Engineer: This site on a bacterial DUF7660 domain-containing protein mixes acidic side chains with aromatic and aliphatic ones, spread over helices and loops. How does a nanobody bury the greasy parts without stranding the charges?

Target sequence: MKLHDLLESVTDEQSFLAFVEALREDREIDATAEKASPSSPYGPTQGGWENVTIESFLESACSWAEDTGFGESQNLSDASPWRKFATFLYLGKIYE

Starting nanobody: QVQLVESGGGLVQAGDSLRLACAASGITSSIGAMGWFRQAPGKEREYIARINSRGSRTYYADSVKGRYTISRDNAKNTAYLQMNSLKPEDTANYYCAARIRRRAPFEEESKTYWGQGTQVTVSS

Here is the predicted structure of the unmutated complex.
Amino acid sequence: MKLHDLLESVTDEQSFLAFVEALREDREIDATAEKASPSSPYGPTQGGWENVTIESFLESACSWAEDTGFGESQNLSDASPWRKFATFLYLGKIYE
Amino acid sequence: QVQLVESGGGLVQAGDSLRLACAASGITSSIGAMGWFRQAPGKEREYIARINSRGSRTYYADSVKGRYTISRDNAKNTAYLQMNSLKPEDTANYYCAARIRRRAPFEEESKTYWGQGTQVTVSS
């Protein structure tokens, strides 16, 4: 199941934690691939990570939340808090 | 769509400074990271600097680190490259680039837009 499919399935604590575990694994796989064959510093990593430090990941997630009203502008207003928090973390990967 | 126009290039002497600007127009609210590349005659394009959408994080190639500073003014949709202590080896055509940021998990992968370039020539 792809990472974004797991994100779409987040409805409760258990599905949220399953998503977070998948996100962690996605980062580990990406870090290993980048050590073997580094990507251009211009774009994201091979696995699509824009933010590869804790600081940049958290800053980007917070920036996304500020820019979108915690996903309100992306039609997340009625999503469960678990789905909103999972989306927040995913945007830490991809938001620049 | 986004259009990028570079300016500020010219002929200077070694040790001089120059400031390049890259003005973005079109659908600029979707612009994420902006960056600068350069290409000297007969060489491949070199990535030299990047700034994220908020302006809070920057990256520099080793060849320019300490001498070049990237910044942006999001109210003007413009990125800048301050180039100090210029050397003849900095002579190149300088290109601005911008990436479209994704605001949701399901958006398409980022596209890169390029300017037409501005020439910087540093004489010895």
């Amino acid at each position: 199941m792809k990472l974004h499919d797991l994100l779409e399935s987040v409805t409760d604590e258990q599905s949220f934690l399953a998503f977070v575990e998948a996100l962690r694994e996605d980062r580990e796989i990406d870090a290993t691939a980048e050590k073997a064959s580094p990507s251009s510093p211009y774009g994201p990593t091979q696995g699509g990570w824009e933010n590869v430090t804790i600081e940049s990941f958290l800053e980007s997630a917070c920036s996304w939340a500020e820019d979108t009203g915690f996903g309100e502008s992306q039609n997340l207003s009625d999503a469960s808090p678990w789905r909103k928090f999972a989306t927040f973390l995913y945007l830490g990967k991809i938001y620049e | 769509q986004v259009q990028l126009v570079e300016s500020g290039g010219g002929l200077v002497q070694a040790g001089d400074s120059l400031r390049l600007a890259c003005a973005a127009s079109g659908i600029t609210s979707s612009i994420g990271a902006m960056g600068w590349f350069r290409q000297a005659p007969g060489k491949e394009r070199e990535y030299i600097a990047r700034i994220n959408s908020r302006g809070s994080r920057t990256y520099y190639a080793d060849s320019v680190k300490g001498r070049y500073t990237i910044s942006r003014d999001n109210a003007k949709n413009t990125a800048y490259l301050q180039m100090n202590s210029l050397k003849p080896e900095d002579t190149a055509n300088y290109y601005c680039a911008a990436r479209i940021r994704r605001r949701a998990p399901f958006e398409e992968e980022s596209k890169t837009y390029w300017g037409q370039g501005t020439q910087v020539t540093v004489s010895s």

Analyst: We can take that swap by swap, comparing each mutant with the parent, the best design so far. Every structure and binding outcome here is predicted from modelled complexes, not measured. Numbering is sequential along each chain, not by an antibody scheme.

Engineer: Does R57T, in the binder's CDR2, make it stick better?

Analyst: No, predicted binding is worse. Arginine forms a salt bridge with target E59, hydrogen bonds to N51 and S60, and rests against the target's S56. Threonine only grazes E59, probably being too short and lacking the charge. The parent stays.

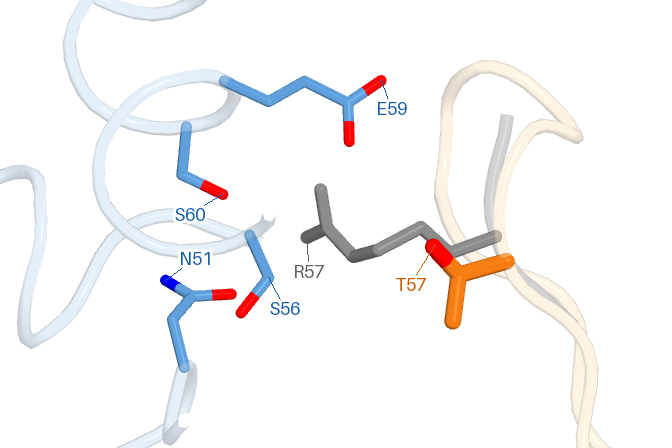
R57T near target N51, S56, E59 and S60, with the old side chain gray, the new one orange and target residues blue. Each close-up shows one of several predicted models, with close polar atoms joined by dashes; the description keeps to bonds found in a majority of the models.

Engineer: Does R54F, also in CDR2, reduce affinity?

Analyst: Yes, predicted affinity falls. Arginine hydrogen bonds to target S63 and pairs with E66 and D67. Phenylalanine lies against target E59, S60, S63 and Y95, but that contact apparently cannot repay the lost polar bonds. We keep arginine.

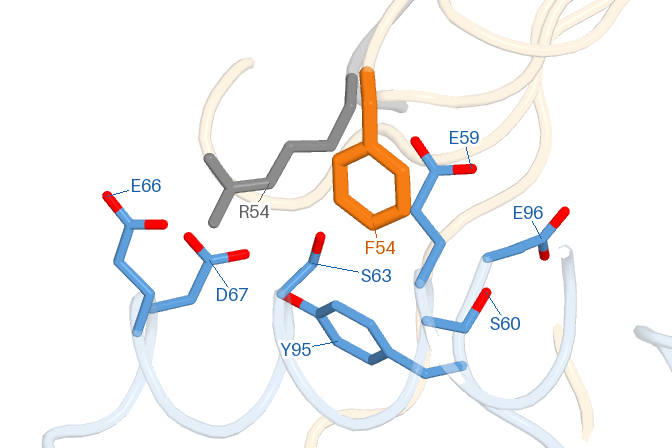
R54F with target E59, S60, S63, E66, D67, Y95 and E96.

Engineer: Would A97S, in CDR3, outcompete the parent?

Analyst: Plausibly not; the predictions are evenly matched. Alanine nestles against target Y42, while serine hydrogen bonds to it. A new bond may simply repay the cost of taking a hydroxyl out of water. Alanine stays.

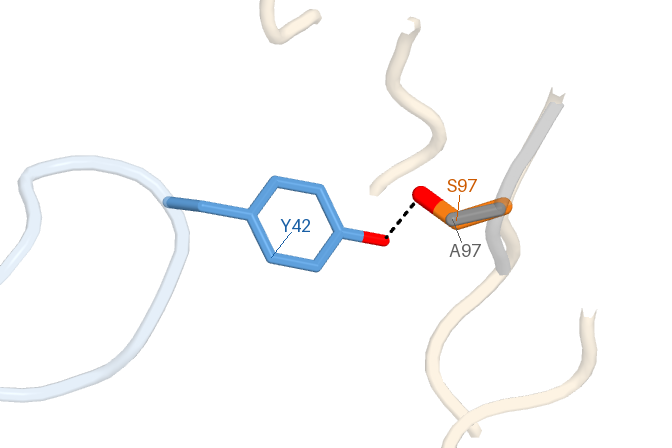
A97S beside target Y42.

Engineer: Does R99Y, in CDR3, tighten binding?

Analyst: No, it is predicted to be far worse. Arginine lies against target Y42 and forms salt bridges with E50 and E96. Tyrosine cannot supply that charge, but the mutant's placement is too uncertain to describe its contacts. We drop it.

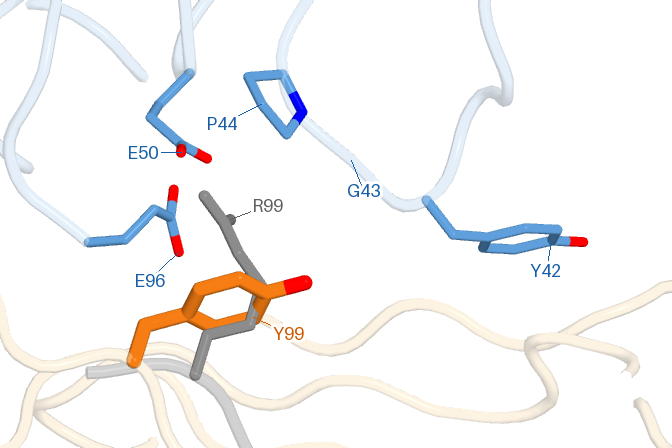
R99Y with target Y42, G43, P44, E50 and E96.

Engineer: Do Y59L in CDR2 and R99L together lower affinity?

Analyst: Yes, computed affinity decreases. Leucine 59 keeps tyrosine's contact with target P41. Leucine 99 touches target E96 and bonds to Y42 through its backbone, but the salt bridges are gone. I suspect that loss, though the pair cannot be separated. Neither is kept.

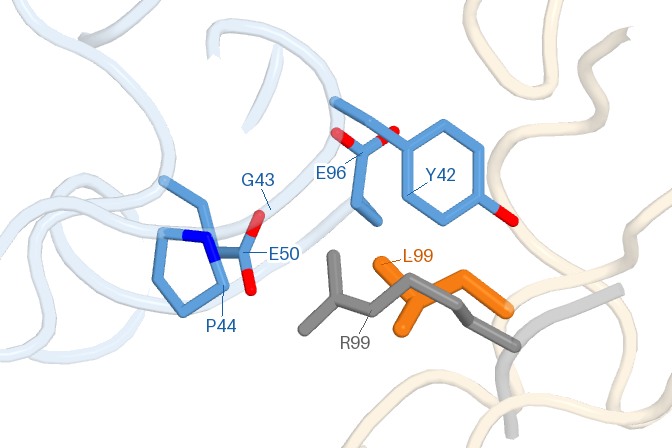
R99L with target Y42, G43, P44, E50 and E96.

Engineer: Would R103F with A104S, both in CDR3, beat the parent?

Analyst: Yes, the prediction is that it would. Position 103 keeps its backbone hydrogen bond to target W64, and the ring adds contact with Q74 and Y95. Serine 104 only skims target Q74 and I94, where alanine sat against Q74. The ring may fill space that arginine uses poorly, but neither swap is isolated. This becomes the parent.

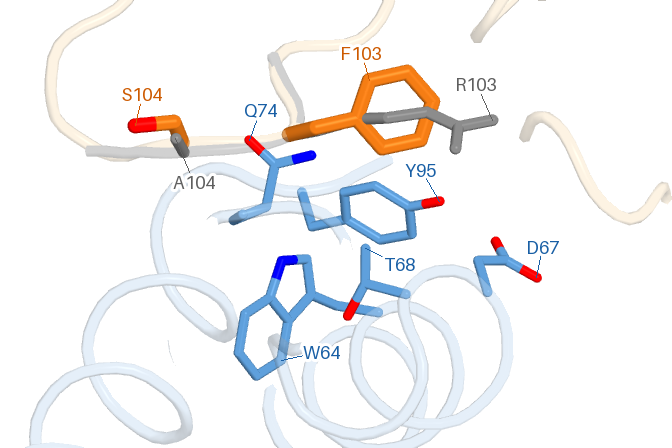
R103F and A104S with target W64, D67, T68, Q74 and Y95.

Engineer: Does R99E improve binding?

Analyst: No, modelled binding is far worse. Arginine's salt bridges and contact with target Y42 give way to a negative charge beside target E50. Repulsion is the likely penalty, so arginine stays.

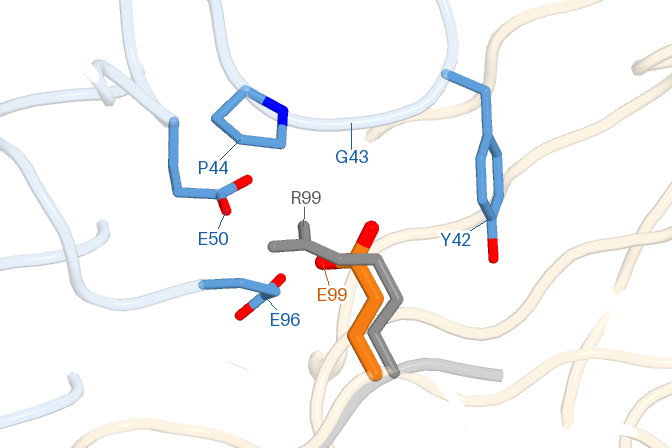
R99E with target Y42, G43, P44, E50 and E96.

Engineer: Does F106V, in CDR3, cost affinity?

Analyst: No, predicted affinity seems steady. Phenylalanine leans on target H4 and E8, whereas valine hardly reaches H4. That contact apparently contributes little. The parent is unchanged.

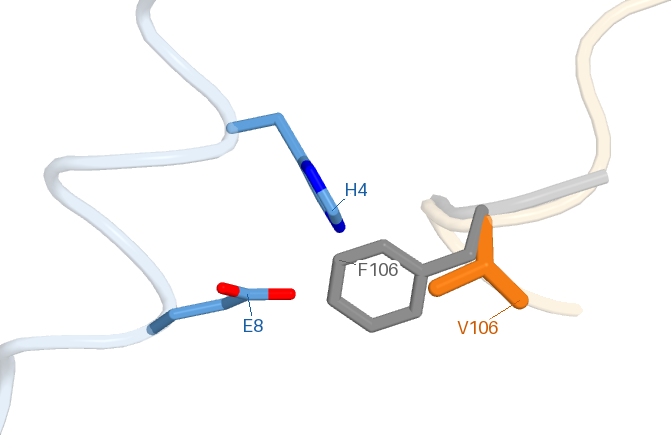
F106V near target H4 and E8.

Engineer: Would R99K win against the parent?

Analyst: No, it is expected to lose. Lysine retains the salt bridges with target E50 and E96 and sits against E96, but gives up the contact with Y42. Charge alone seems insufficient; arginine's flat guanidinium group may suit the neighboring ring better. We keep arginine.

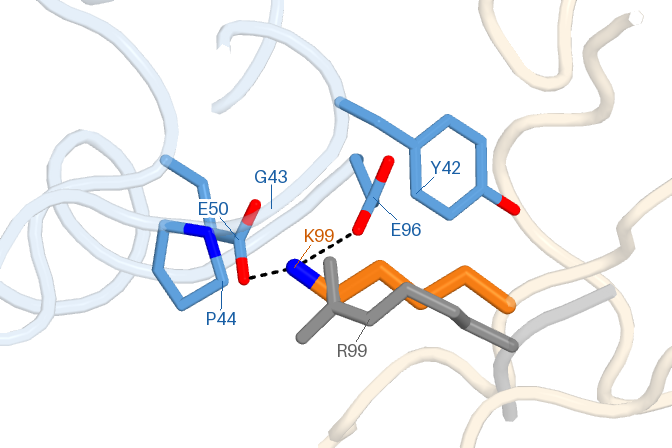
R99K with target Y42, G43, P44, E50 and E96.

Engineer: Does I100L, in CDR3, make the binder stick better?

Analyst: Yes, predicted binding improves. Isoleucine just brushes target E96, and leucine has no consistent target contact, so the contacts don't explain it. Moving the side chain's branch away from the backbone might ease the loop's shape, but that is conjecture. Leucine joins the parent.

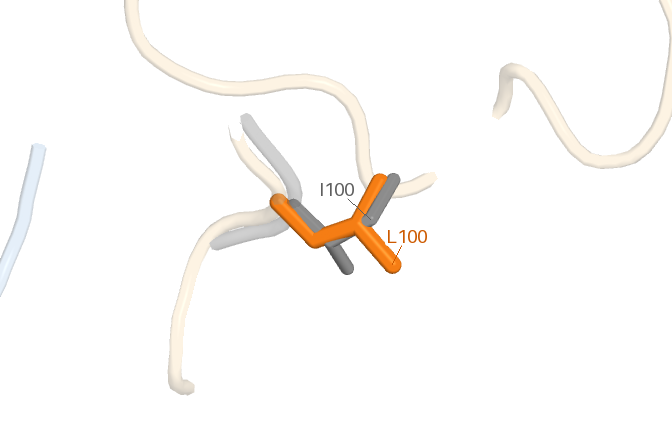
I100L, with no target residue close enough to be drawn.

Engineer: Do Y59D and F106L together reduce affinity?

Analyst: No, computed affinity holds about level. Position 59 trades a faint touch on target S56 for one on P41. Leucine 106 gives up the ring's contact with target H4 and only grazes E8. Both positions look tolerant, though the effects could offset each other. Neither swap is adopted.

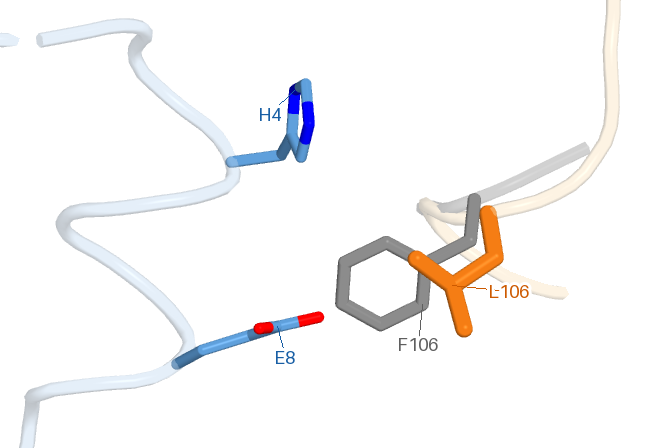
F106L near target H4 and E8.

Engineer: Would G35S in CDR1, together with F103L, outcompete the parent?

Analyst: No, by prediction it would lose. Serine presses against target Y42, which glycine scarcely meets, while binder R50 and A97 lose contact with that ring. Leucine 103 keeps the backbone bond to target W64 and the contacts with Q74 and Y95. Crowding at Y42 or a poorer fit at 103 could be responsible. The parent stays.

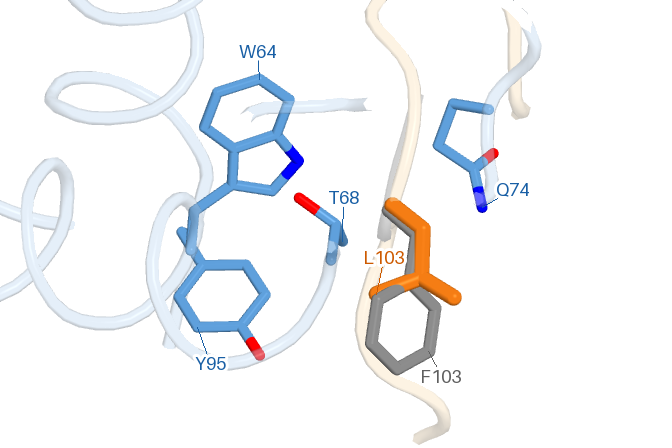
F103L with target W64, T68, Q74 and Y95.

Engineer: Does S53E, in CDR2, strengthen binding?

Analyst: No, modelled binding weakens. Serine hydrogen bonds to the backbone of target E96, while glutamate makes only glancing contact. A longer, negative side chain probably fits poorly beside this acidic residue. Serine stays.

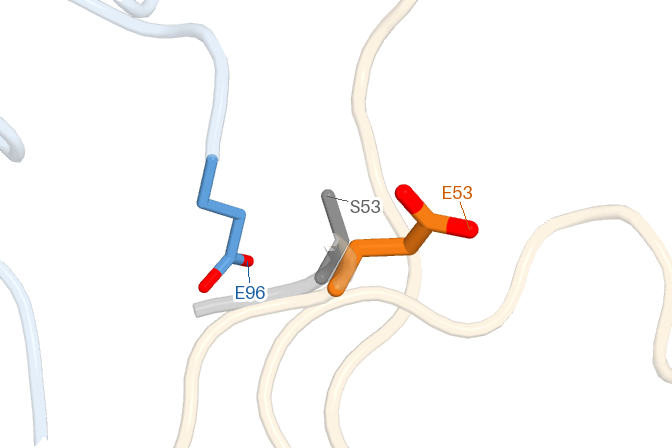
S53E beside target E96.

Engineer: Do G32D in CDR1 and S104K reduce affinity?

Analyst: Yes, predicted affinity drops sharply. In the parent, G32 lies at the fringe of target E96, and S104 skims target Q74, L91 and I94. The mutant has no reliably modelled arrangement, so repulsion from aspartate or crowding from lysine remain guesses. We discard both.

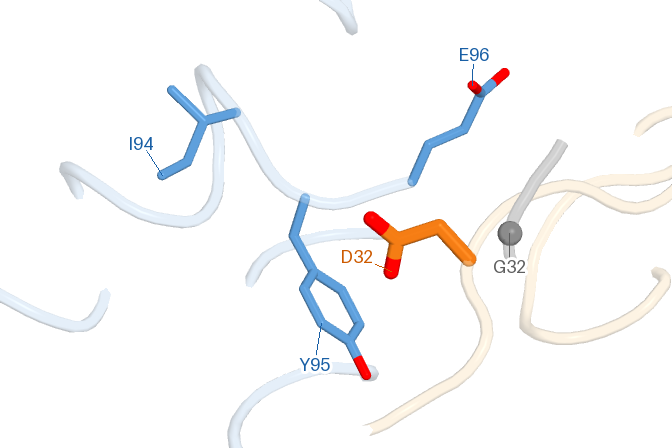
G32D with target I94, Y95 and E96.

Engineer: Would T112F, in CDR3, beat the parent?

Analyst: No, it is expected to lose badly. Either residue only brushes target Y42, but with phenylalanine, binder A97 loses its contact with Y42 and A98 loses its backbone hydrogen bond there. The bulk may disturb the pocket without adding anything. Threonine stays.

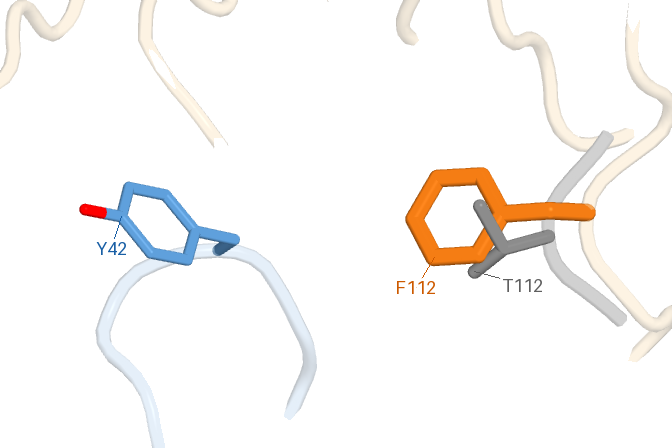
T112F near target Y42.

Engineer: Do R102S and F103L, in CDR3, make it bind better?

Analyst: No, predicted binding is far worse. Arginine 102 rests on target I94, while serine makes only faint contact with L91, I94 and Y95. Leucine 103 again preserves its contacts with target W64, Q74 and Y95. Lost coverage of I94 may matter, but leucine appears in both weaker pairs and cannot be cleared. Neither is kept.

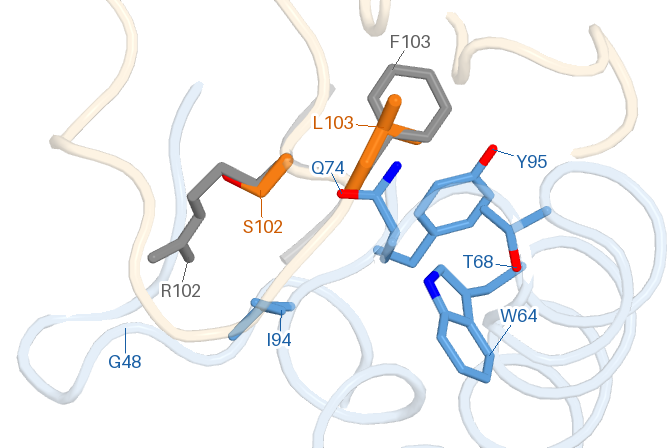
F103L and R102S with target G48, W64, T68, Q74, I94 and Y95.

Engineer: Does A33T, in CDR1, lower affinity?

Analyst: No, computed affinity increases. Alanine hardly reaches target Y42 or E96. Threonine fits against Y42 and hydrogen bonds to E96 through both backbone and side chain. Its methyl and hydroxyl seem well matched to a ring on one side and an acidic residue on the other. This is the new parent.

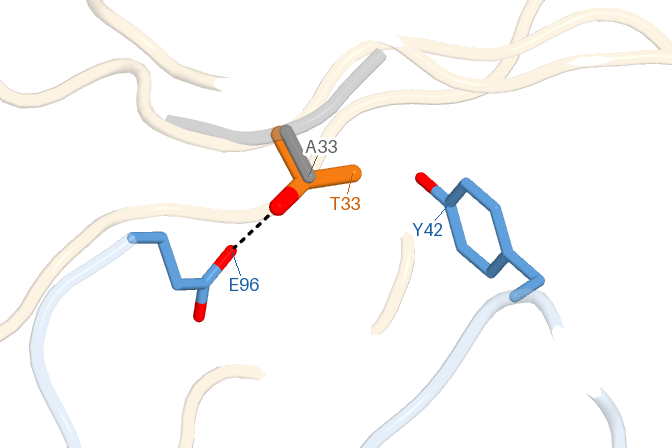
A33T with target Y42 and E96.

Engineer: Would T33I outcompete that parent?

Analyst: No, the prediction is that it would lose. Isoleucine contacts both target Y42 and E96 but forfeits the hydrogen bonds. Taken with alanine, this suggests that filling the space is not enough without a polar partner for E96. Threonine stays.

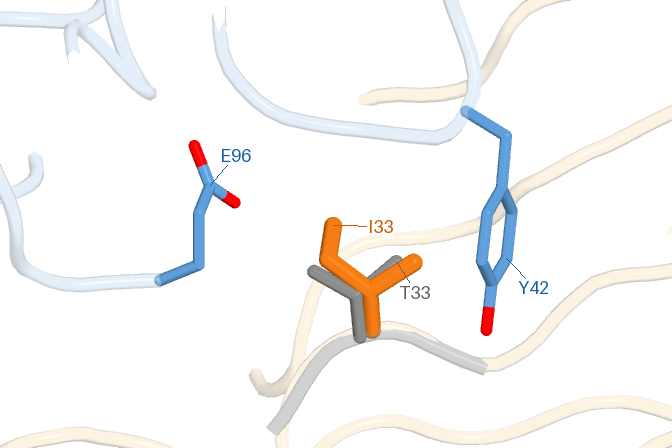
T33I with target Y42 and E96.

Engineer: Which design comes out best overall?

Analyst: The one carrying A33T, I100L, R103F and A104S. It is predicted to bind far better than the start, and its interface is modelled with confidence.

Final nanobody: QVQLVESGGGLVQAGDSLRLACAASGITSSIGTMGWFRQAPGKEREYIARINSRGSRTYYADSVKGRYTISRDNAKNTAYLQMNSLKPEDTANYYCAARLRRFSPFEEESKTYWGQGTQVTVSS

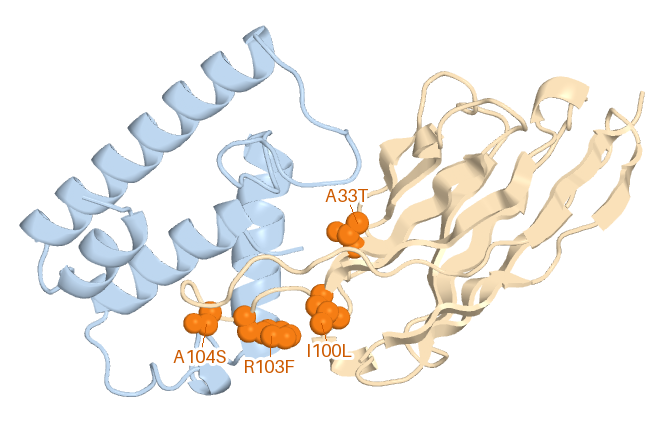
The whole final complex, with the target pale blue, the binder pale orange and side chains that differ from the start as orange spheres.

Engineer: So what does this target want from a binder?

Analyst: The predictions favor arginines facing its acids: binder R54 at target E66 and D67, R57 at E59, and above all R99 at E50 and E96, where even lysine falls short. They favor small hydroxyl side chains, binder T33 and S53, bonding to target E96.

Target Y42 sits in a pocket that includes binder T33, F37, Y47, A97, R99 and T112. Further along, binder R102 covers target I94, and F103, favored together with S104, meets T68, Q74 and Y95. Binder P105 lies against target L7, T87, Y90 and L91, though no swap tests it. Leucine is preferred at binder position 100 for reasons the contacts leave open, and 106 tolerates smaller hydrophobic residues.

The predictions argue against placing acids near target E50 or E96, trading salt bridges for hydrophobic contact, and putting a bulky ring at binder position 112 beside the Y42 pocket.